Design review of a minibinder for an FHA domain protein

A proline, set in a loop just after a tyrosine, a glycine and an asparagine, is the landmark of this site on the FHA domain protein from Butyrivibrio crossotus. The starting binder has three helices and a short strand that pairs with a target strand. Every structure and binding outcome here is computed, and none comes from an assay.

Target sequence: MDSESLNKRGYIEGIRGVYAGYIIELEQGEQLIIGSSGSEANLVIRSDNVSSMHCVITCNGIVGSYIVTDFSKEGTYLSDGTRLSYGNPAIVPANTIVYIGDIENAFKVR

Starting binder: MIEEIIKKIKKGLKILEKKIKNGESKSLKTQILYHANRSMLLFLKAYKKNKKLYKKAFKKYKKILKKYAKENKNKIKIRKKKQ

Co-folded model of the target and the binder:
Amino acid sequence: MDSESLNKRGYIEGIRGVYAGYIIELEQGEQLIIGSSGSEANLVIRSDNVSSMHCVITCNGIVGSYIVTDFSKEGTYLSDGTRLSYGNPAIVPANTIVYIGDIENAFKVR
Amino acid sequence: MIEEIIKKIKKGLKILEKKIKNGESKSLKTQILYHANRSMLLFLKAYKKNKKLYKKAFKKYKKILKKYAKENKNKIKIRKKKQ
């Protein structure tokens, strides 16, 4: 691993919901905090099915790999059928869809 | 694997630490990024080791993330997909 790997960006595509059709660009180490409260999240989804601080997604310079950690009551789900365990960091490969609370809020990690 | 991620985070932290130490990046953004990633590193390392360390590190990580969200509000780069 070299310093060029540290400059790799993450790309998170909104598939469904308020961010559908948008790309979120993350530098390595940036914390994308998804939630319903603007004081506890930096990507806000105002929905009864989304916790105030619902989950965090980070990229870490490994190509095609993201860390997703769930903080929610409603759940964070992956397209492979997995519901993430509260507080346990998950390594999520590229092209996985991450659902925030329900199917209406979906993001694809690229 | 988590071990490889830990190594990359450590390397990134050294780069940020050097920038802060040299005074070349005294920006609040660089310090916030450093603090969040240091907390994430400790959380990941504790997750590997034992449950008591994990719980403590997890609580701290959550607390730091709340501060990060407030200080980085509206600074996440979002662009429209061209396709």

Each trial mutates the template, the best design so far. Target residues are labelled as such, and all others are the binder's.

Trial 1. Y54L and A69E change helix 3, where Y54 hydrogen bonds to target N88 and the backbone of G87, and A69 rests against target E40 and A41. This binder is predicted to bind far more loosely, and the template stays. No reliable pose emerges. Leucine cannot replace the tyrosine's hydrogen bonds, and E69 would put acid beside acid, so either could be responsible.

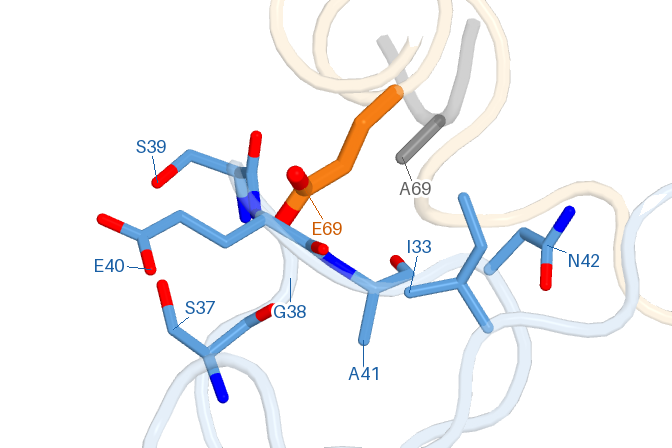
A69E, laid onto the earlier pose near target S39, E40 and A41, with the old side chain gray, the new one orange and target residues blue. Here and below, any dashes link polar atoms that lie close in one sampled model; the text follows the consensus of the predictions, so the two can differ.

Trial 2. K11H alters a helix 1 residue with no steady contact, and L65I alters a helix 3 residue lying against target Q31, I33, M53, V56 and F71. Given these mutations, the model expects diminished binding, so both are dropped. H11 grazes target I62, while I65 keeps only target I33 and M53. Isoleucine branches nearer the backbone and may fit this patch less well.

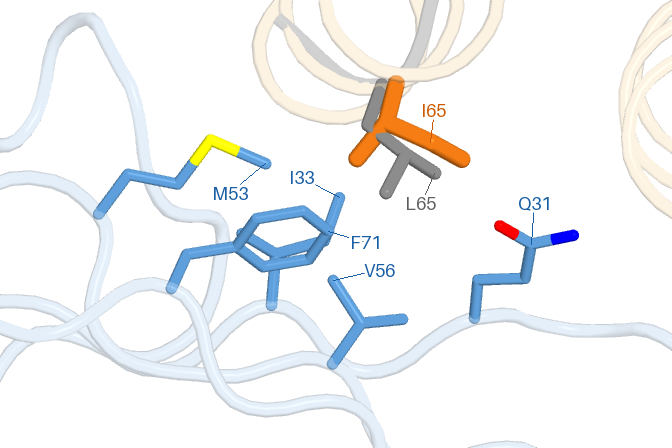
L65I with target Q31, I33, M53, V56 and F71.

Trial 3. G12I adds a side chain in helix 1, where the glycine has no steady contact. The mutant looks like an improvement in predicted binding and becomes the template. I12 meets target Q28, and M40 gains target I67. The added surface probably helps, and replacing glycine may also steady the helix.

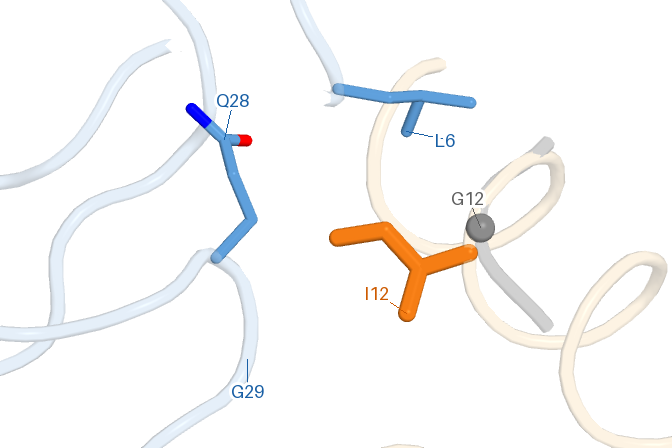
G12I with target L6, Q28 and G29.

Trial 4. I5T replaces a helix 1 residue touching target I67 and I91, and K48L a helix 2 residue with no steady contact. The pair is worth a look, because it improves predicted binding, and both are carried forward. T5 lies against target N60, G61 and I67, while L48 stays off the interface. A smaller, polar side chain may suit that loop, though neither mutation is isolated.

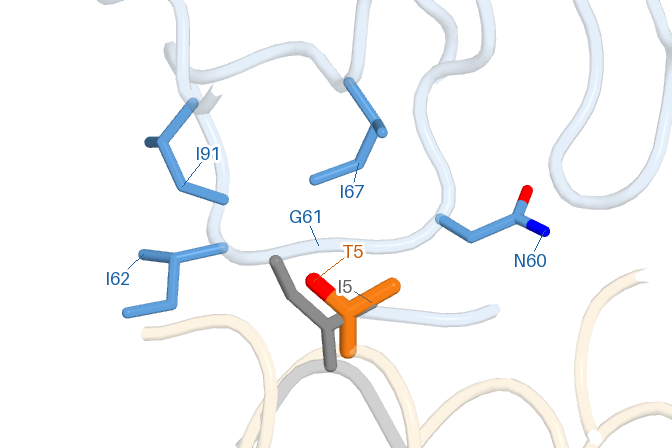
I5T with target N60, G61, I62, I67 and I91.

Trial 5. L33N changes a helix 2 residue touching target E30, and K67D a helix 3 residue with no steady contact. The binder bearing both is predicted to stick better and becomes the template. N33 only brushes target G29 and E30, and D67 makes no steady contact, but K29 gains a salt bridge to target E27. Asparagine may suit this acidic loop better than leucine, although the credit cannot be divided.

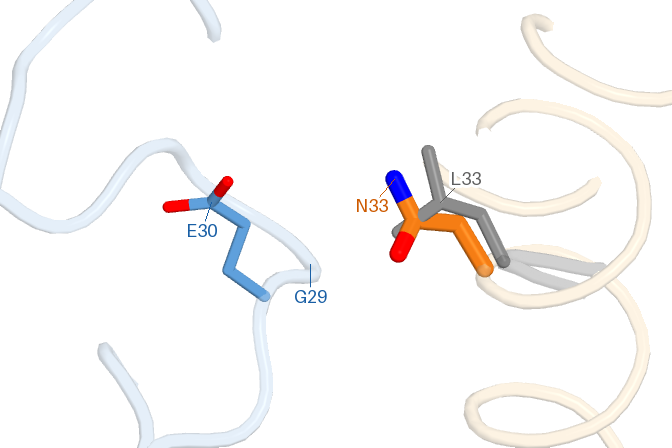
L33N with target G29 and E30.

Trial 6. K29Q replaces the helix 2 lysine paired with target E27, and N72S a helix 3 residue that grazes target N42. Together they make predicted binding weaker, and neither is kept. S72 hydrogen bonds to target N42, but Q29 only skims target E30. The lost salt bridge plausibly outweighs the new bond.

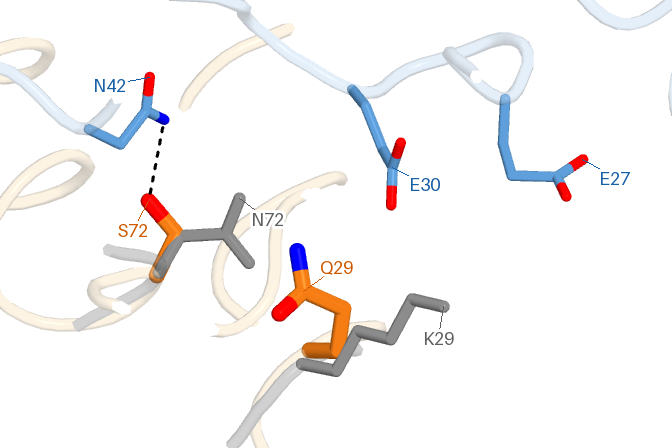
K29Q and N72S with target E27, E30 and N42.

Trial 7. F43E replaces the helix 2 ring lying on target T69 and P89. This binder is modelled as binding far more loosely and is set aside. It finds no dependable pose. Proline offers a nonpolar face that suits an aromatic ring, and glutamate probably sacrifices that packing while burying a charge.

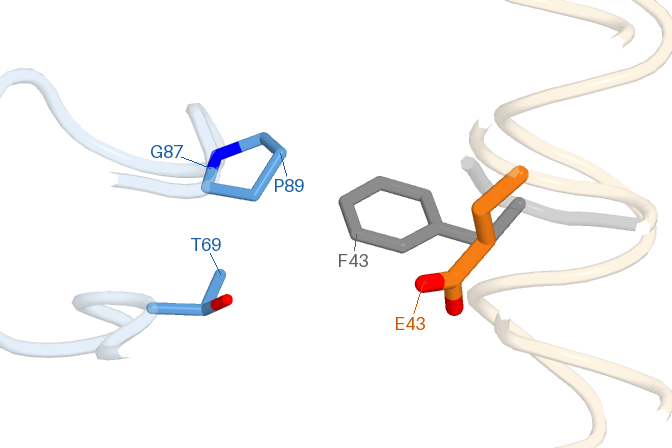
F43E, laid onto the earlier pose, with target T69, G87 and P89.

Trial 8. K8V changes a helix 1 residue touching target G61, and Q83N the last residue, which has no steady contact. The model expects greatly diminished binding, so the template stands. V8 meets target N60, I67 and I91, with a backbone hydrogen bond to N60, while N83 stays free. Helix 1 appears to shift, and N37 and M40 lose packing against target G29 and T58, which may explain the cost.

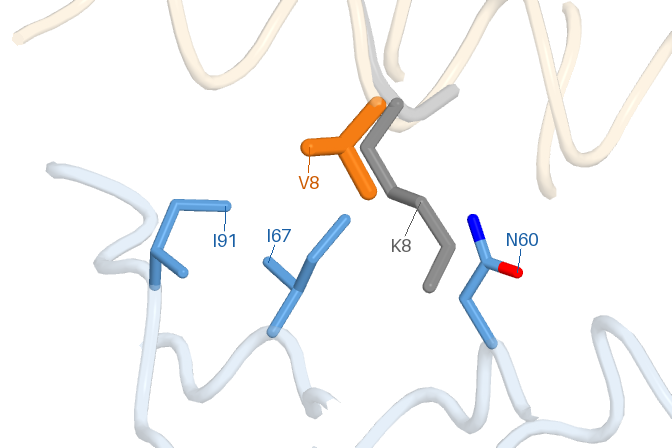
K8V with target N60, I67 and I91, the old binder laid onto the new pose.

Trial 9. Q83N alone shortens that free terminal side chain. In the prediction it looks like a wash, and it is not adopted. N83 also has no steady contact, so there is probably little to gain or lose.

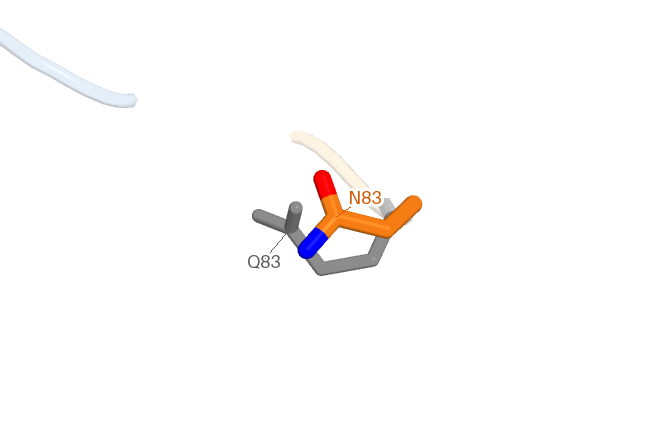
Q83N, with no target residue close enough to draw.

Trial 10. K8V alone replaces the lysine beside target G61. It impairs predicted binding, though less than the pair did, and is dropped. V8 again reaches target N60, I67 and I91, while T5 loses target N60. Valine seems to seat helix 1 less favorably. The contacts do not explain why adding Q83N deepens the loss.

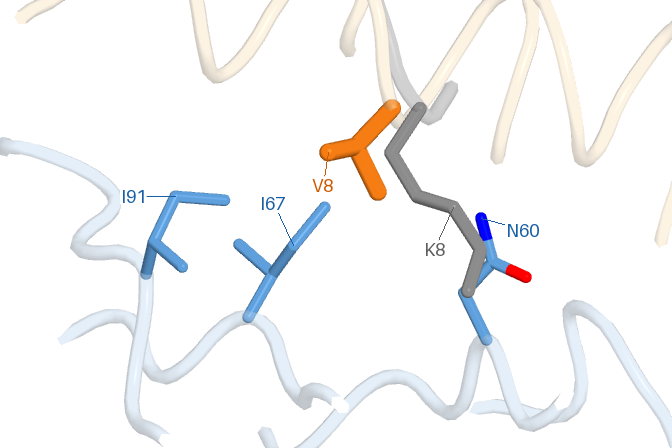
K8V with target N60, I67 and I91, the old binder laid onto the new pose.

Trial 11. Y47M replaces a helix 2 ring on target N88 and P89, and I76L a loop residue on target L32 and N42. The binder bearing them is predicted to stick far worse, and the template holds. L76 keeps its partners and adds target L43, but M47 barely reaches the proline loop, making the lost ring the likelier cause.

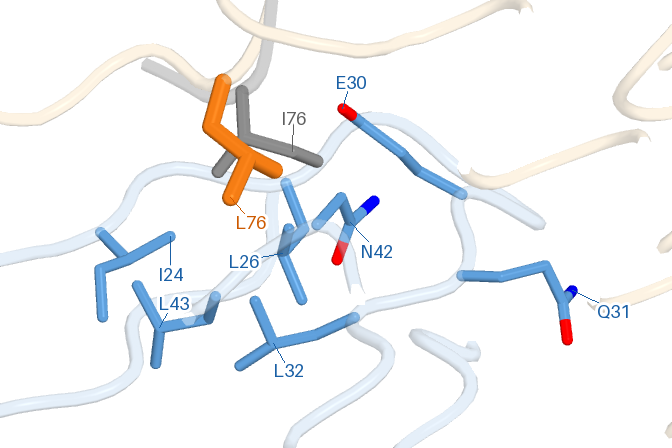
I76L with target L32, N42 and L43.

Trial 12. F43M changes the ring on target T69 and P89, and I76V trims the residue on target L32 and N42. They make predicted binding much weaker and are discarded. V76 keeps both partners, whereas M43 has no steady contact. Taken with F43E, this suggests that position 43 needs the ring's shape as well as its nonpolar character.

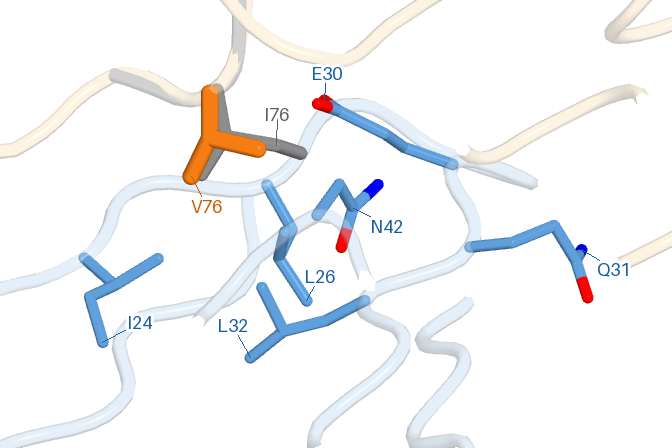
I76V with target L32, N42 and their neighbors.

Trial 13. E4R changes a helix 1 residue grazing target I62, and Y54I the tyrosine bonded to target G87 and N88. This binder is predicted to bind far more loosely, so neither is kept. R4 settles against target I62, but I54 loses touch, and K62 loses its hydrogen bond to target Y86. Like leucine, isoleucine lacks the reach and hydroxyl that this loop seems to favor.

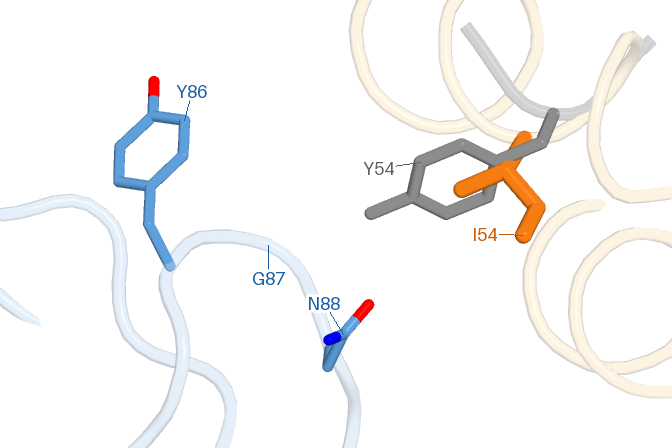
Y54I with target Y86, G87 and N88.

Trial 14. K29R changes the partner of target E27, and A36S a helix 2 residue against target Q31. The model expects sharply diminished binding, and the template remains. R29 pairs with target E30 instead, and S36 still touches target Q31. The switched salt bridge or the added hydroxyl may be costly, but the contacts hardly explain so large a loss.

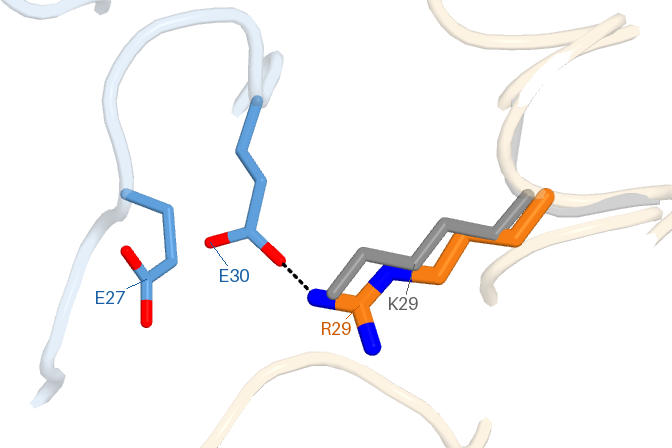
K29R with target E27 and E30.

Trial 15. L65F enlarges the residue on target Q31, I33, V56 and F71, and I78T changes a strand residue on target Y22 and I24. The mutant looks like a long step backward in predicted binding and is dropped. No credible pose is found. Phenylalanine may overfill the leucine's space, while threonine offers the target strand less nonpolar surface.

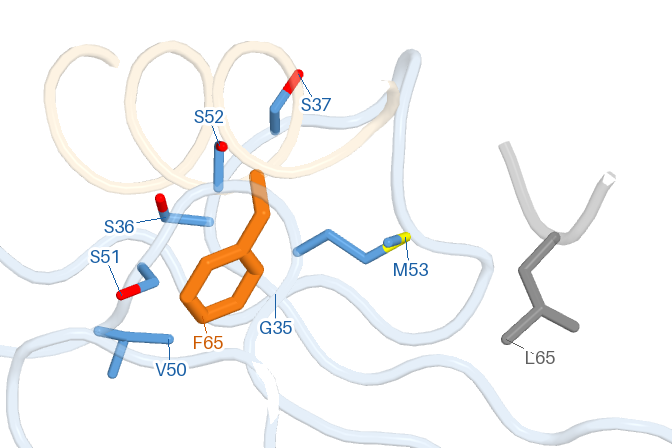
L65F, laid onto the earlier pose, near target G35, S36, S37 and M53.

Trial 16. I2S changes a helix 1 residue brushing target P89 and I91, and Y47A removes the ring on target N88 and P89. The pair severely impairs predicted binding and is not kept. S2 has no steady contact, and A47 retains only target P89. As with methionine, poorer coverage of the loop is a likely cause.

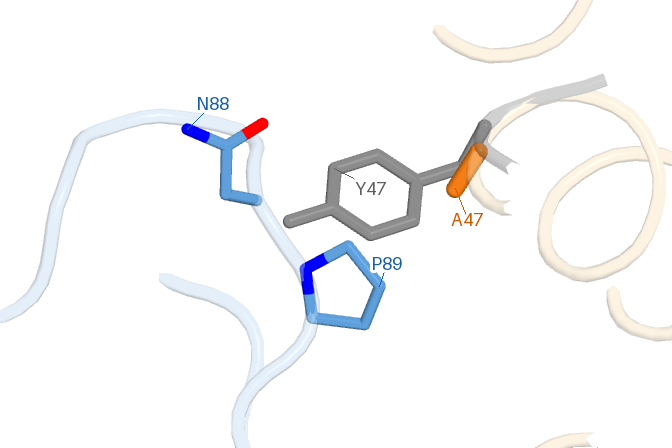
Y47A with target N88 and P89.

Trial 17. K62E reverses a helix 3 charge that touches target M53 and F71 and hydrogen bonds to Y86. L65S shrinks the leucine on target Q31, I33, V56 and F71. This binder is predicted to stick far worse, leaving the template unchanged. Its pose is uncertain. Serine probably leaves the nonpolar patch uncovered, and glutamate may fail to replace the lysine's bond.

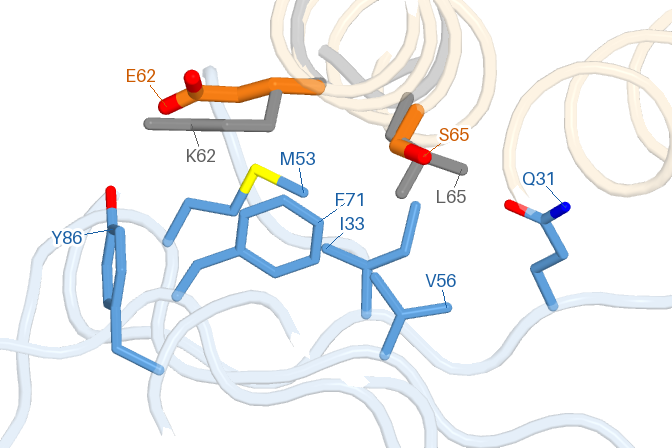
L65S and K62E with target Q31, I33, M53, V56, F71 and Y86.

The best design comes from trial 5 and carries I5T, G12I, L33N, K48L and K67D. Its interface is confidently modelled, and its predicted binding is far better than the starting binder's.

Final binder: MIEETIKKIKKILKILEKKIKNGESKSLKTQINYHANRSMLLFLKAYLKNKKLYKKAFKKYKKILKDYAKENKNKIKIRKKKQ

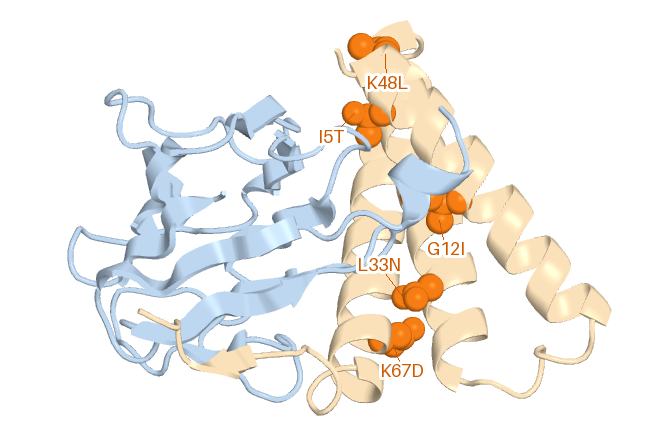
The final complex, with the target pale blue, the binder pale orange and side chains that differ from the start as orange spheres.

The predictions favor covering the target's proline loop with aromatic rings: F43 on target T69 and P89, Y47 on target N88 and P89, and Y54 hydrogen bonding to target G87 and N88. They also favor leucine at 65, on the patch around target I33, V56 and F71. Of these positions, only 43 is tested alone.

Around that core, the model prefers isoleucine to glycine at 12 and lysine to valine at 8. Paired mutations give weaker support to polar residues at 5 and 33, lysines at 29 and 62, and alanines at 36 and 69. The binder's strand pairs with target I23 and E25 in both the starting and final designs, though its contribution is never isolated.

The predictions argue against removing the rings, reshaping L65, or placing acids against target P89 and, less certainly, E40. New contacts at the edge do not appear to repay those losses.